Mutational analysis of a minibinder against an archaeal nucleotidyltransferase domain-containing protein

The target is a nucleotidyltransferase domain-containing protein from Candidatus Woesearchaeota archaeon.

Target sequence: MDSKLEKLHEWLKTNCNNYISMITVGSTATGDTLIENRSDNDVCLIFQTEFKKDIPKIRKFLREINFEDFYSFTIMKKEVFIGPYNITHDFSHKFRSKVLFGENFISEVELPNREVTLKIFSDGLDKVKERMKNRLFYGELWSDQTVQKEFWKLFKHVFMYLAIKHYYDTGIYPKTRAEVAKLLNSPALDRTLITLININHKSHEEIFRIARELIDYLD

Starting binder sequence: MKKVKKKELLNMTEEEIDELVDEEMKEQKEILKKHGIDTKSPSIIRYMRNLAEYMLSEYLIYVD

The two are predicted to dock like this:
Amino acid sequence: MDSKLEKLHEWLKTNCNNYISMITVGSTATGDTLIENRSDNDVCLIFQTEFKKDIPKIRKFLREINFEDFYSFTIMKKEVFIGPYNITHDFSHKFRSKVLFGENFISEVELPNREVTLKIFSDGLDKVKERMKNRLFYGELWSDQTVQKEFWKLFKHVFMYLAIKHYYDTGIYPKTRAEVAKLLNSPALDRTLITLININHKSHEEIFRIARELIDYLD
Amino acid sequence: MKKVKKKELLNMTEEEIDELVDEEMKEQKEILKKHGIDTKSPSIIRYMRNLAEYMLSEYLIYVD
Repeated sequence: MDSKLEKLHEWLKTNCNNYISMITVGSTATGDTLIENRSDNDVCLIFQTEFKKDIPKIRKFLREINFEDFYSFTIMKKEVFIGPYNITHDFSHKFRSKVLFGENFISEVELPNREVTLKIFSDGLDKVKERMKNRLFYGELWSDQTVQKEFWKLFKHVFMYLAIKHYYDTGIYPKTRAEVAKLLNSPALDRTLITLININHKSHEEIFRIARELIDYLD
Repeated sequence: MKKVKKKELLNMTEEEIDELVDEEMKEQKEILKKHGIDTKSPSIIRYMRNLAEYMLSEYLIYVD
């Protein structure tokens, strides 16, 4: 446990009456492979009710302990964390989160209903596919670093949507990118997930190839 | 949610904040209608309100 997390928790308990829980979400919670400079250490600071008047002093304390050098964070009411409010976030809250301190209400997290999820899911995948095609077309002259940055966001979304699809197909949510790869019967997707572990070391050409393979798979 | 400065937001009453949430919900309602989703059901209204509150919180925390 990082001492900054414990220090923040104790400060919030003392200084913020409505603070109830600190929950980590995503790769930090699941032990998924972290990608250098692409993976966030996401921390949710959960309040029972209003927190807006506390934001200035919270931000001041976070700066005093250099918290943001190590973690991304957000602040939300318990009701918003329980959701639903966003298909990928709701699934992450339910299946890819862990309580660090305070109250545990992860079992109470609600998923969007199936109809809403499928409607948004299909359009979301189409949009990501269109963005990949656009970047393949216009990014020819981009540096390797720019290509890595611009495609990482798209690849991350593809894996989240594939995990959600698997959940609706089987009732089991694959919590890590490696689990998504193992449950999908495609050698191209296996290679893609392994490649995302090392995206900062991939050339322009390698990333473009992976993107084309993903586009073909999503067709 | 880009029409209001952070300092103004921190000084708003709860009623004024609820009006901003309602305005953001209108935008989310149009997005969901484009997906063919019934936006009058209570569960979808809760979805839209939670999303609007999340977006307001993120604006207060990070976006300048």

All structures and binding effects described here are computed predictions, not measurements.

Trial 1 introduces Y54→H + Y62→F into the binder. Y54, in helix 3, rests against target M76, Y85 and H89, while Y62, in the terminal loop, hydrogen-bonds to the backbone of target F73. If this pair is tested, it should come out far behind the starting design, which is kept. The variant has no reliable modelled pose. A smaller ring at 54 or the missing hydroxyl at 62 could be responsible.

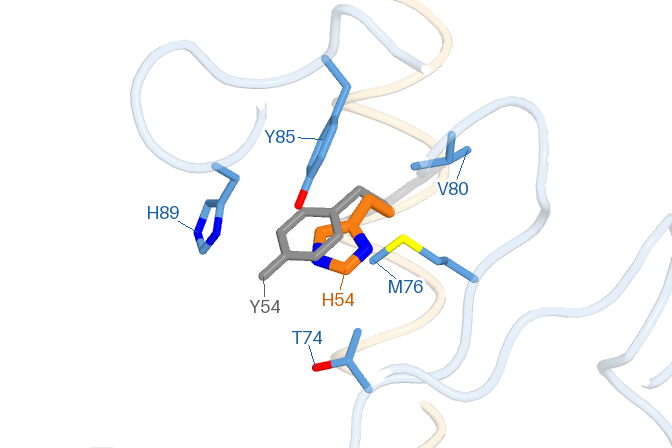
Binder Y54→H, with the old side chain in gray, the new one in orange and target residues including M76, Y85 and H89 in blue. Throughout, dashed lines are the polar contacts of just the one model drawn; the text follows the consensus of the predictions, so the two can differ.

Trial 2 combines I17→A + L32→I + R46→K + E53→M. In binder helix 2, I17 touches target K52 and L32 touches target I120; in helix 3, R46 and E53 form salt bridges with target E110 and K77, respectively. Here the mutations sharply lower predicted binding and are dropped. The binder cannot be placed with confidence, and the loss cannot be assigned to any one change.

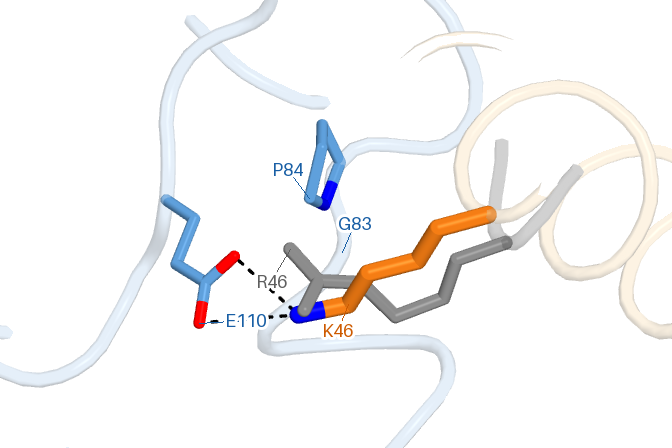
Binder R46→K beside target G83, P84 and E110.

Trial 3 makes V63→D in the binder's terminal loop, where the valine has no lasting target contact. The predicted affinity exceeds that of the starting design, making this the best design so far. D63 forms a salt bridge with target R59, although binder L32 loses contact with target I120. The gain probably comes from giving an idle position a charge that complements its target neighbor.

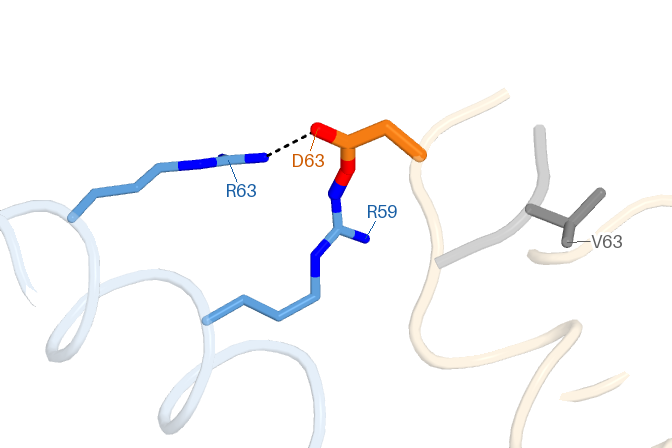
Binder V63→D near target R59 and R63, with the old binder superimposed on the new pose.

Trial 4 makes Y47→I in binder helix 3, where the tyrosine lies against target P84, Y85, N86 and P112. Benchmarked against the best design so far, the variant ranks far lower for predicted binding, and Y47 stays. No dependable pose emerges. A shorter, branched side chain probably cannot span these target loops as the aromatic ring does.

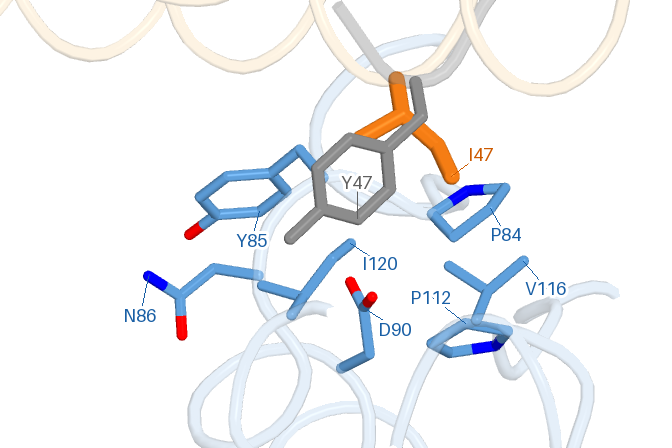
Binder Y47→I among target residues including P84, Y85, N86 and P112.

Trial 5 makes R46→N at the binder arginine that pairs with target E110. If this mutation is tested, it should come out behind the best design so far, so R46 is retained. The asparagine only grazes target G83 and P84. It appears to lack both the reach and the charge needed to engage the target glutamate.

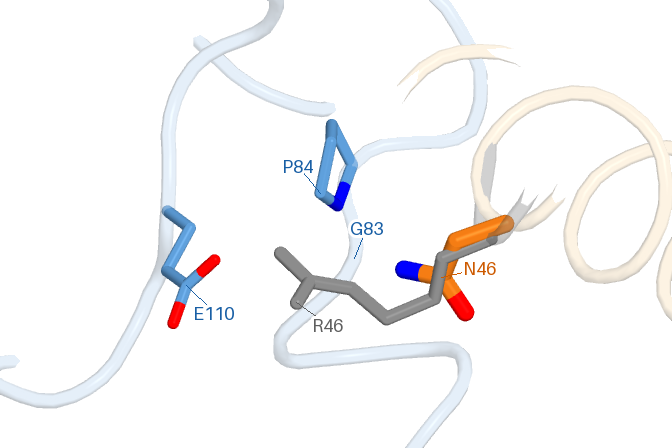
Binder R46→N beside target G83, P84 and E110.

Trial 6 combines K6→R + E24→D + E58→K + I61→S. Binder K6, in helix 1, and E24, in helix 2, make no persistent target contact. In helix 3, E58 hydrogen-bonds to target T74, while I61 sits against target F73, T74 and I75 and bonds through its backbone to target R59. Here the combination raises predicted binding, and all four mutations are carried forward.

Binder R6 now lies against target I55 and R59, despite sharing the latter's charge. S61 keeps the backbone bond and the contact with target T74, and adds a hydrogen bond to the backbone of target I75. Binder D24 and K58 have no stable partners. Elsewhere, binder L9 gains a backbone hydrogen bond to target K52, and binder L10 meets target K52 and I55. Binder H35 loses its hydrogen bond to target D123, and binder S57 leaves target F51. Closer engagement of helix 1 may explain the gain, but this trial isolates no single mutation.

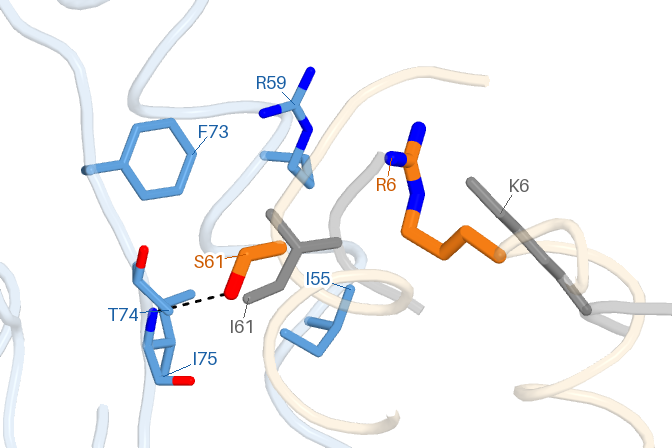
Binder I61→S and K6→R with target I55, R59, F73, T74 and I75.

Trial 7 makes R6→K + L10→I in binder helix 1. R6 touches target I55 and R59, and L10 touches target K52, I55 and P56. The predicted affinity conferred by the pair trails that of the best design so far, and neither is kept. K6 makes no lasting contact, and I10 reaches only target P56. Binder L9 loses its bond to target K52, binder L60 leaves target I55, and binder Y62 shifts its hydrogen bond from target T74 to the target F73 backbone. Although binder H35 regains its bond to target D123, the loosening of helix 1 probably matters more.

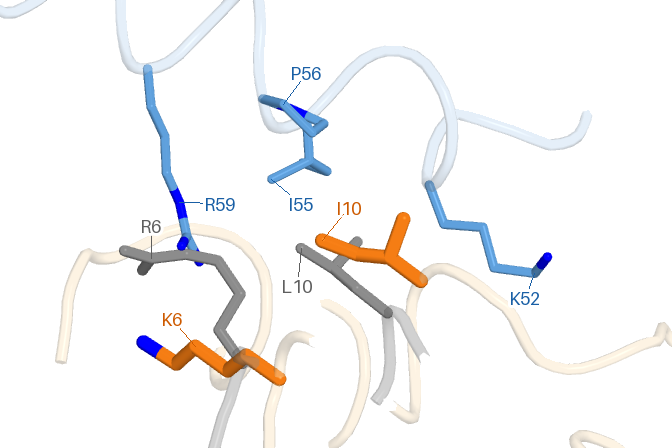
Binder L10→I and R6→K with target K52, I55, P56 and R59.

Trial 8 makes R6→L alone, replacing the binder arginine that lies along target I55 and R59. Benchmarked against the best design so far, this variant ranks far lower for predicted binding, so R6 remains. Leucine touches the same residues and removes a close pairing of positive charges, so the local contacts do not explain the result. Farther away, binder G36 loses a backbone hydrogen bond to target K119, while binder Y47 gains contact with target N86.

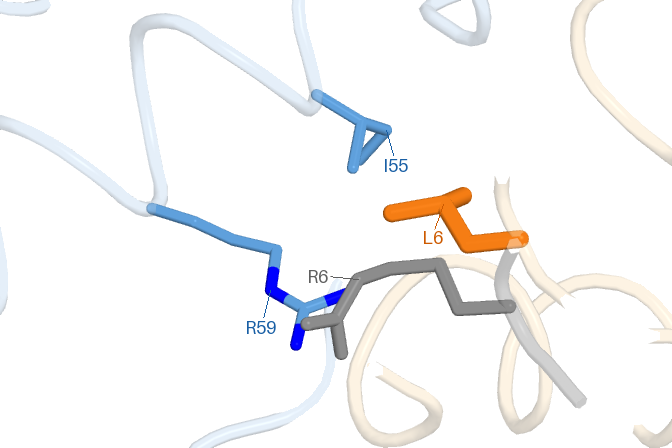
Binder R6→L beside target I55 and R59.

Trial 9 makes D63→R. The binder aspartate pairs with target R59 but also sits near the like-charged target E68. If this charge reversal is tested, it should come out behind the best design so far, and D63 is kept. The new arginine forms a salt bridge with target E68 instead, and binder L10 loses contact with target K52. Of the two available partners, target R59 seems the more useful.

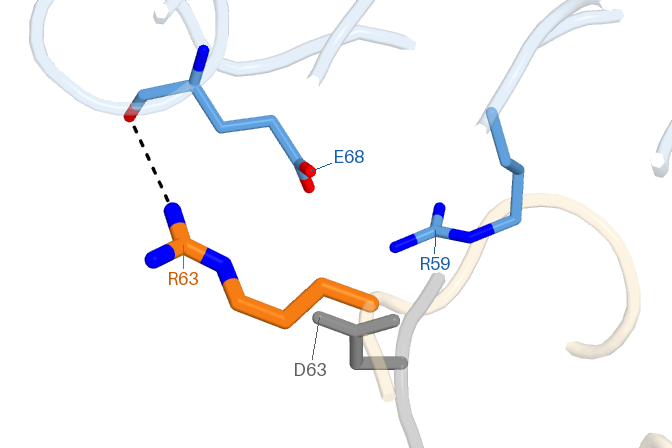
Binder D63→R with target R59 and E68.

Trial 10 combines M12→E + R46→H + K58→F + D63→E. Binder M12, in the loop after helix 1, makes a backbone hydrogen bond to target K52. R46 bonds to the target G83 backbone and pairs with target E110, K58 has no regular partner, and D63 pairs with target R59. Here the mutations greatly lower predicted binding and are discarded. No trustworthy pose is obtained. Losing R46 plausibly contributes, given trial 5, but the other changes may also matter.

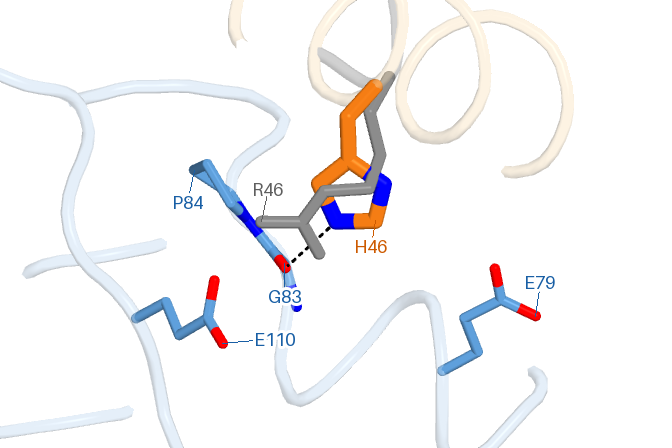
Binder R46→H with target E79, G83, P84 and E110.

Trial 11 makes Y54→K, where the binder tyrosine now nestles among target M76, V80, Y85 and H89. The predicted affinity conferred by lysine falls far short of that of the best design so far, so Y54 stays. The complex cannot be modelled with confidence. A flexible, charged side chain is probably a poor substitute for a broad ring in this largely nonpolar and aromatic patch.

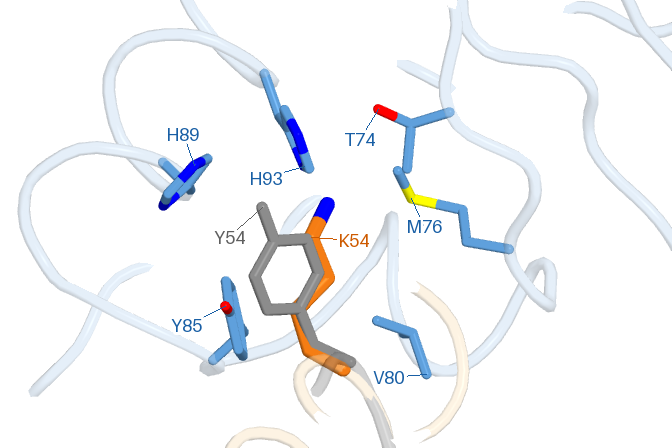
Binder Y54→K among target residues including M76, V80, Y85 and H89.

Trial 12 combines I37→A + R46→K + E53→Q + D63→W. Binder I37, in the loop before helix 3, contacts target V116, K119 and I120. R46 engages target G83 and E110, while binder E53 and D63 pair with target K77 and R59, respectively. Benchmarked against the best design so far, the variant ranks lower for predicted binding and is set aside. K46 keeps the bridge to target E110 but not the bond to target G83. A37 only brushes target V116, and binder Q53 and W63 touch target V80 and K52 without salt bridges. Helix 1 also loses contacts. Together these losses probably outweigh gains such as a bridge from binder E14 to target K52.

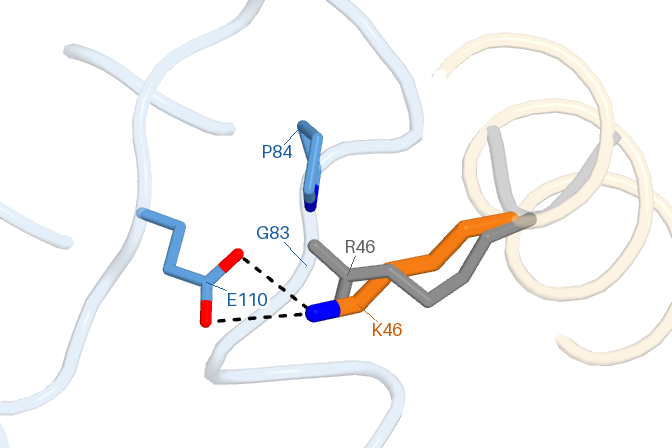
Binder R46→K near target G83, P84 and E110.

Trial 13 makes H35→Y + L51→G. Binder H35, at the end of helix 2, touches target K119, I120 and D123, and binder L51, in helix 3, touches target Y85. If this pair is tested, it should come out ahead of the best design so far, and both mutations are carried forward. Y35 rests on target I120 and D123 and hydrogen-bonds to the latter, while G51 hardly reaches target Y85. Tyrosine's combination of a ring and a hydrogen-bond donor may supply the gain, although neither mutation is tried alone.

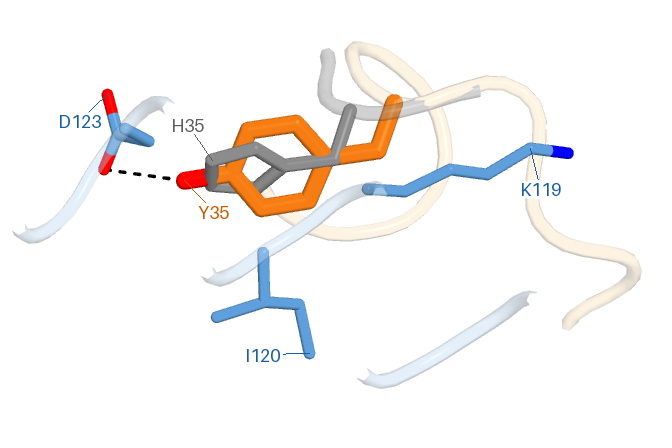
Binder H35→Y beside target K119, I120 and D123.

Trial 14 makes L10→Y + R46→E. Binder L10 lies against target K52, I55 and P56, and binder R46 engages target G83 and E110. Here the pair strongly lowers predicted binding and is not adopted. Y10 gains a backbone hydrogen bond to target K52, but both it and binder R6 lose target I55. E46 only skims target P84. An acid cannot replace the salt bridge to target E110, which probably accounts for part of the loss.

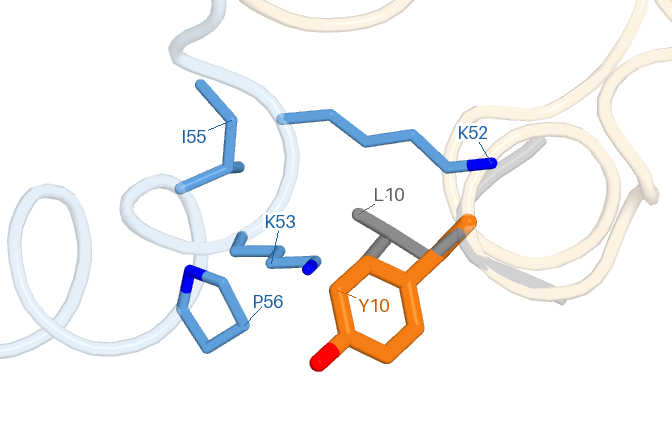
Binder L10→Y with target K52, K53, I55 and P56.

Trial 15 makes L10→Y + S61→Y. Binder L10 contacts target K52, I55 and P56, while binder S61 hydrogen-bonds to the target I75 backbone and, through its own backbone, to target R59. The predicted affinity trails that of the best design so far by a wide margin, and the pair is dropped. Y10 keeps the leucine's partners. Y61 spreads over target I55, R59, L62, F73 and I75 but lacks the serine's bond to target I75. Binder R6 loses target I55 and R59, and binder Y54 loses target V80. The added bulk may displace more useful contacts, though either tyrosine could be responsible.

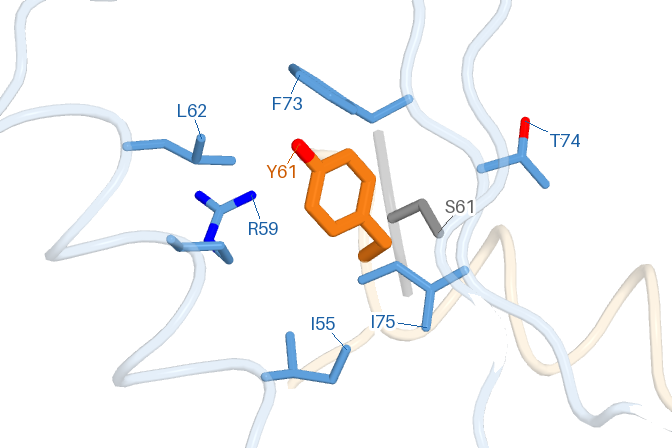
Binder S61→Y among target residues including I55, R59, L62, F73 and I75.

Trial 16 combines M12→W + R46→H + S57→M + D63→W. Binder M12 bonds through its backbone to target K52, R46 engages target G83 and E110, S57 in helix 3 touches target M76, and binder D63 pairs with target R59. Benchmarked against the best design so far, the variant ranks far lower for predicted binding and is discarded. W12 keeps the backbone bond and M57 moves to target F51, but binder H46 and W63 make only glancing contacts. Binder R6, L60 and S61 also lose interactions. The missing salt bridges are a likely contributor.

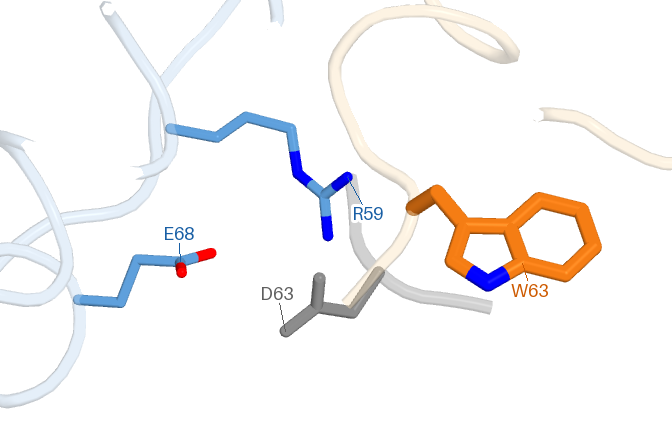
Binder D63→W with target R59 and E68.

The best design overall comes from trial 13 and carries K6→R + E24→D + H35→Y + L51→G + E58→K + I61→S + V63→D. It is predicted to bind far better than the starting design, with a confidently modelled interface.

Final binder sequence: MKKVKRKELLNMTEEEIDELVDEDMKEQKEILKKYGIDTKSPSIIRYMRNGAEYMLSKYLSYDD

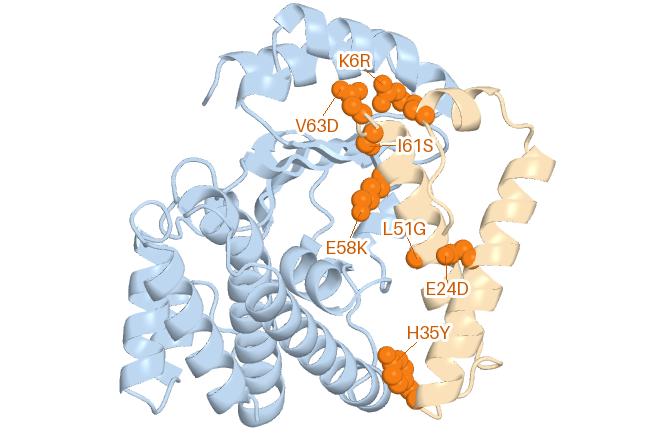
The final complex, with the target in pale blue, the binder in pale orange and side chains that differ from the start as orange spheres.

The predictions favor an interface centered on binder helix 3, with tyrosine at 47 against target P84, Y85 and P112, and tyrosine at 54 against target M76, V80, Y85 and H89. Around these, they favor arginine at 46 for target E110 and G83, and aspartate at 63 for target R59. Arginine at 6 is preferred beside target I55 and R59 despite the like charge.

Evidence from combined mutations is less certain, but it supports leucine at 10, a small hydrogen-bonding serine at 61 and tyrosine at 35 facing target D123. It is also consistent with keeping binder I37 against target V116 and I120, and binder E53 paired with target K77. The predictions disfavor giving up the rings at 47 and 54, removing or reversing the charges at 46 and 63, placing leucine at 6 and, more tentatively, adding bulky aromatics at 10, 61 or 63.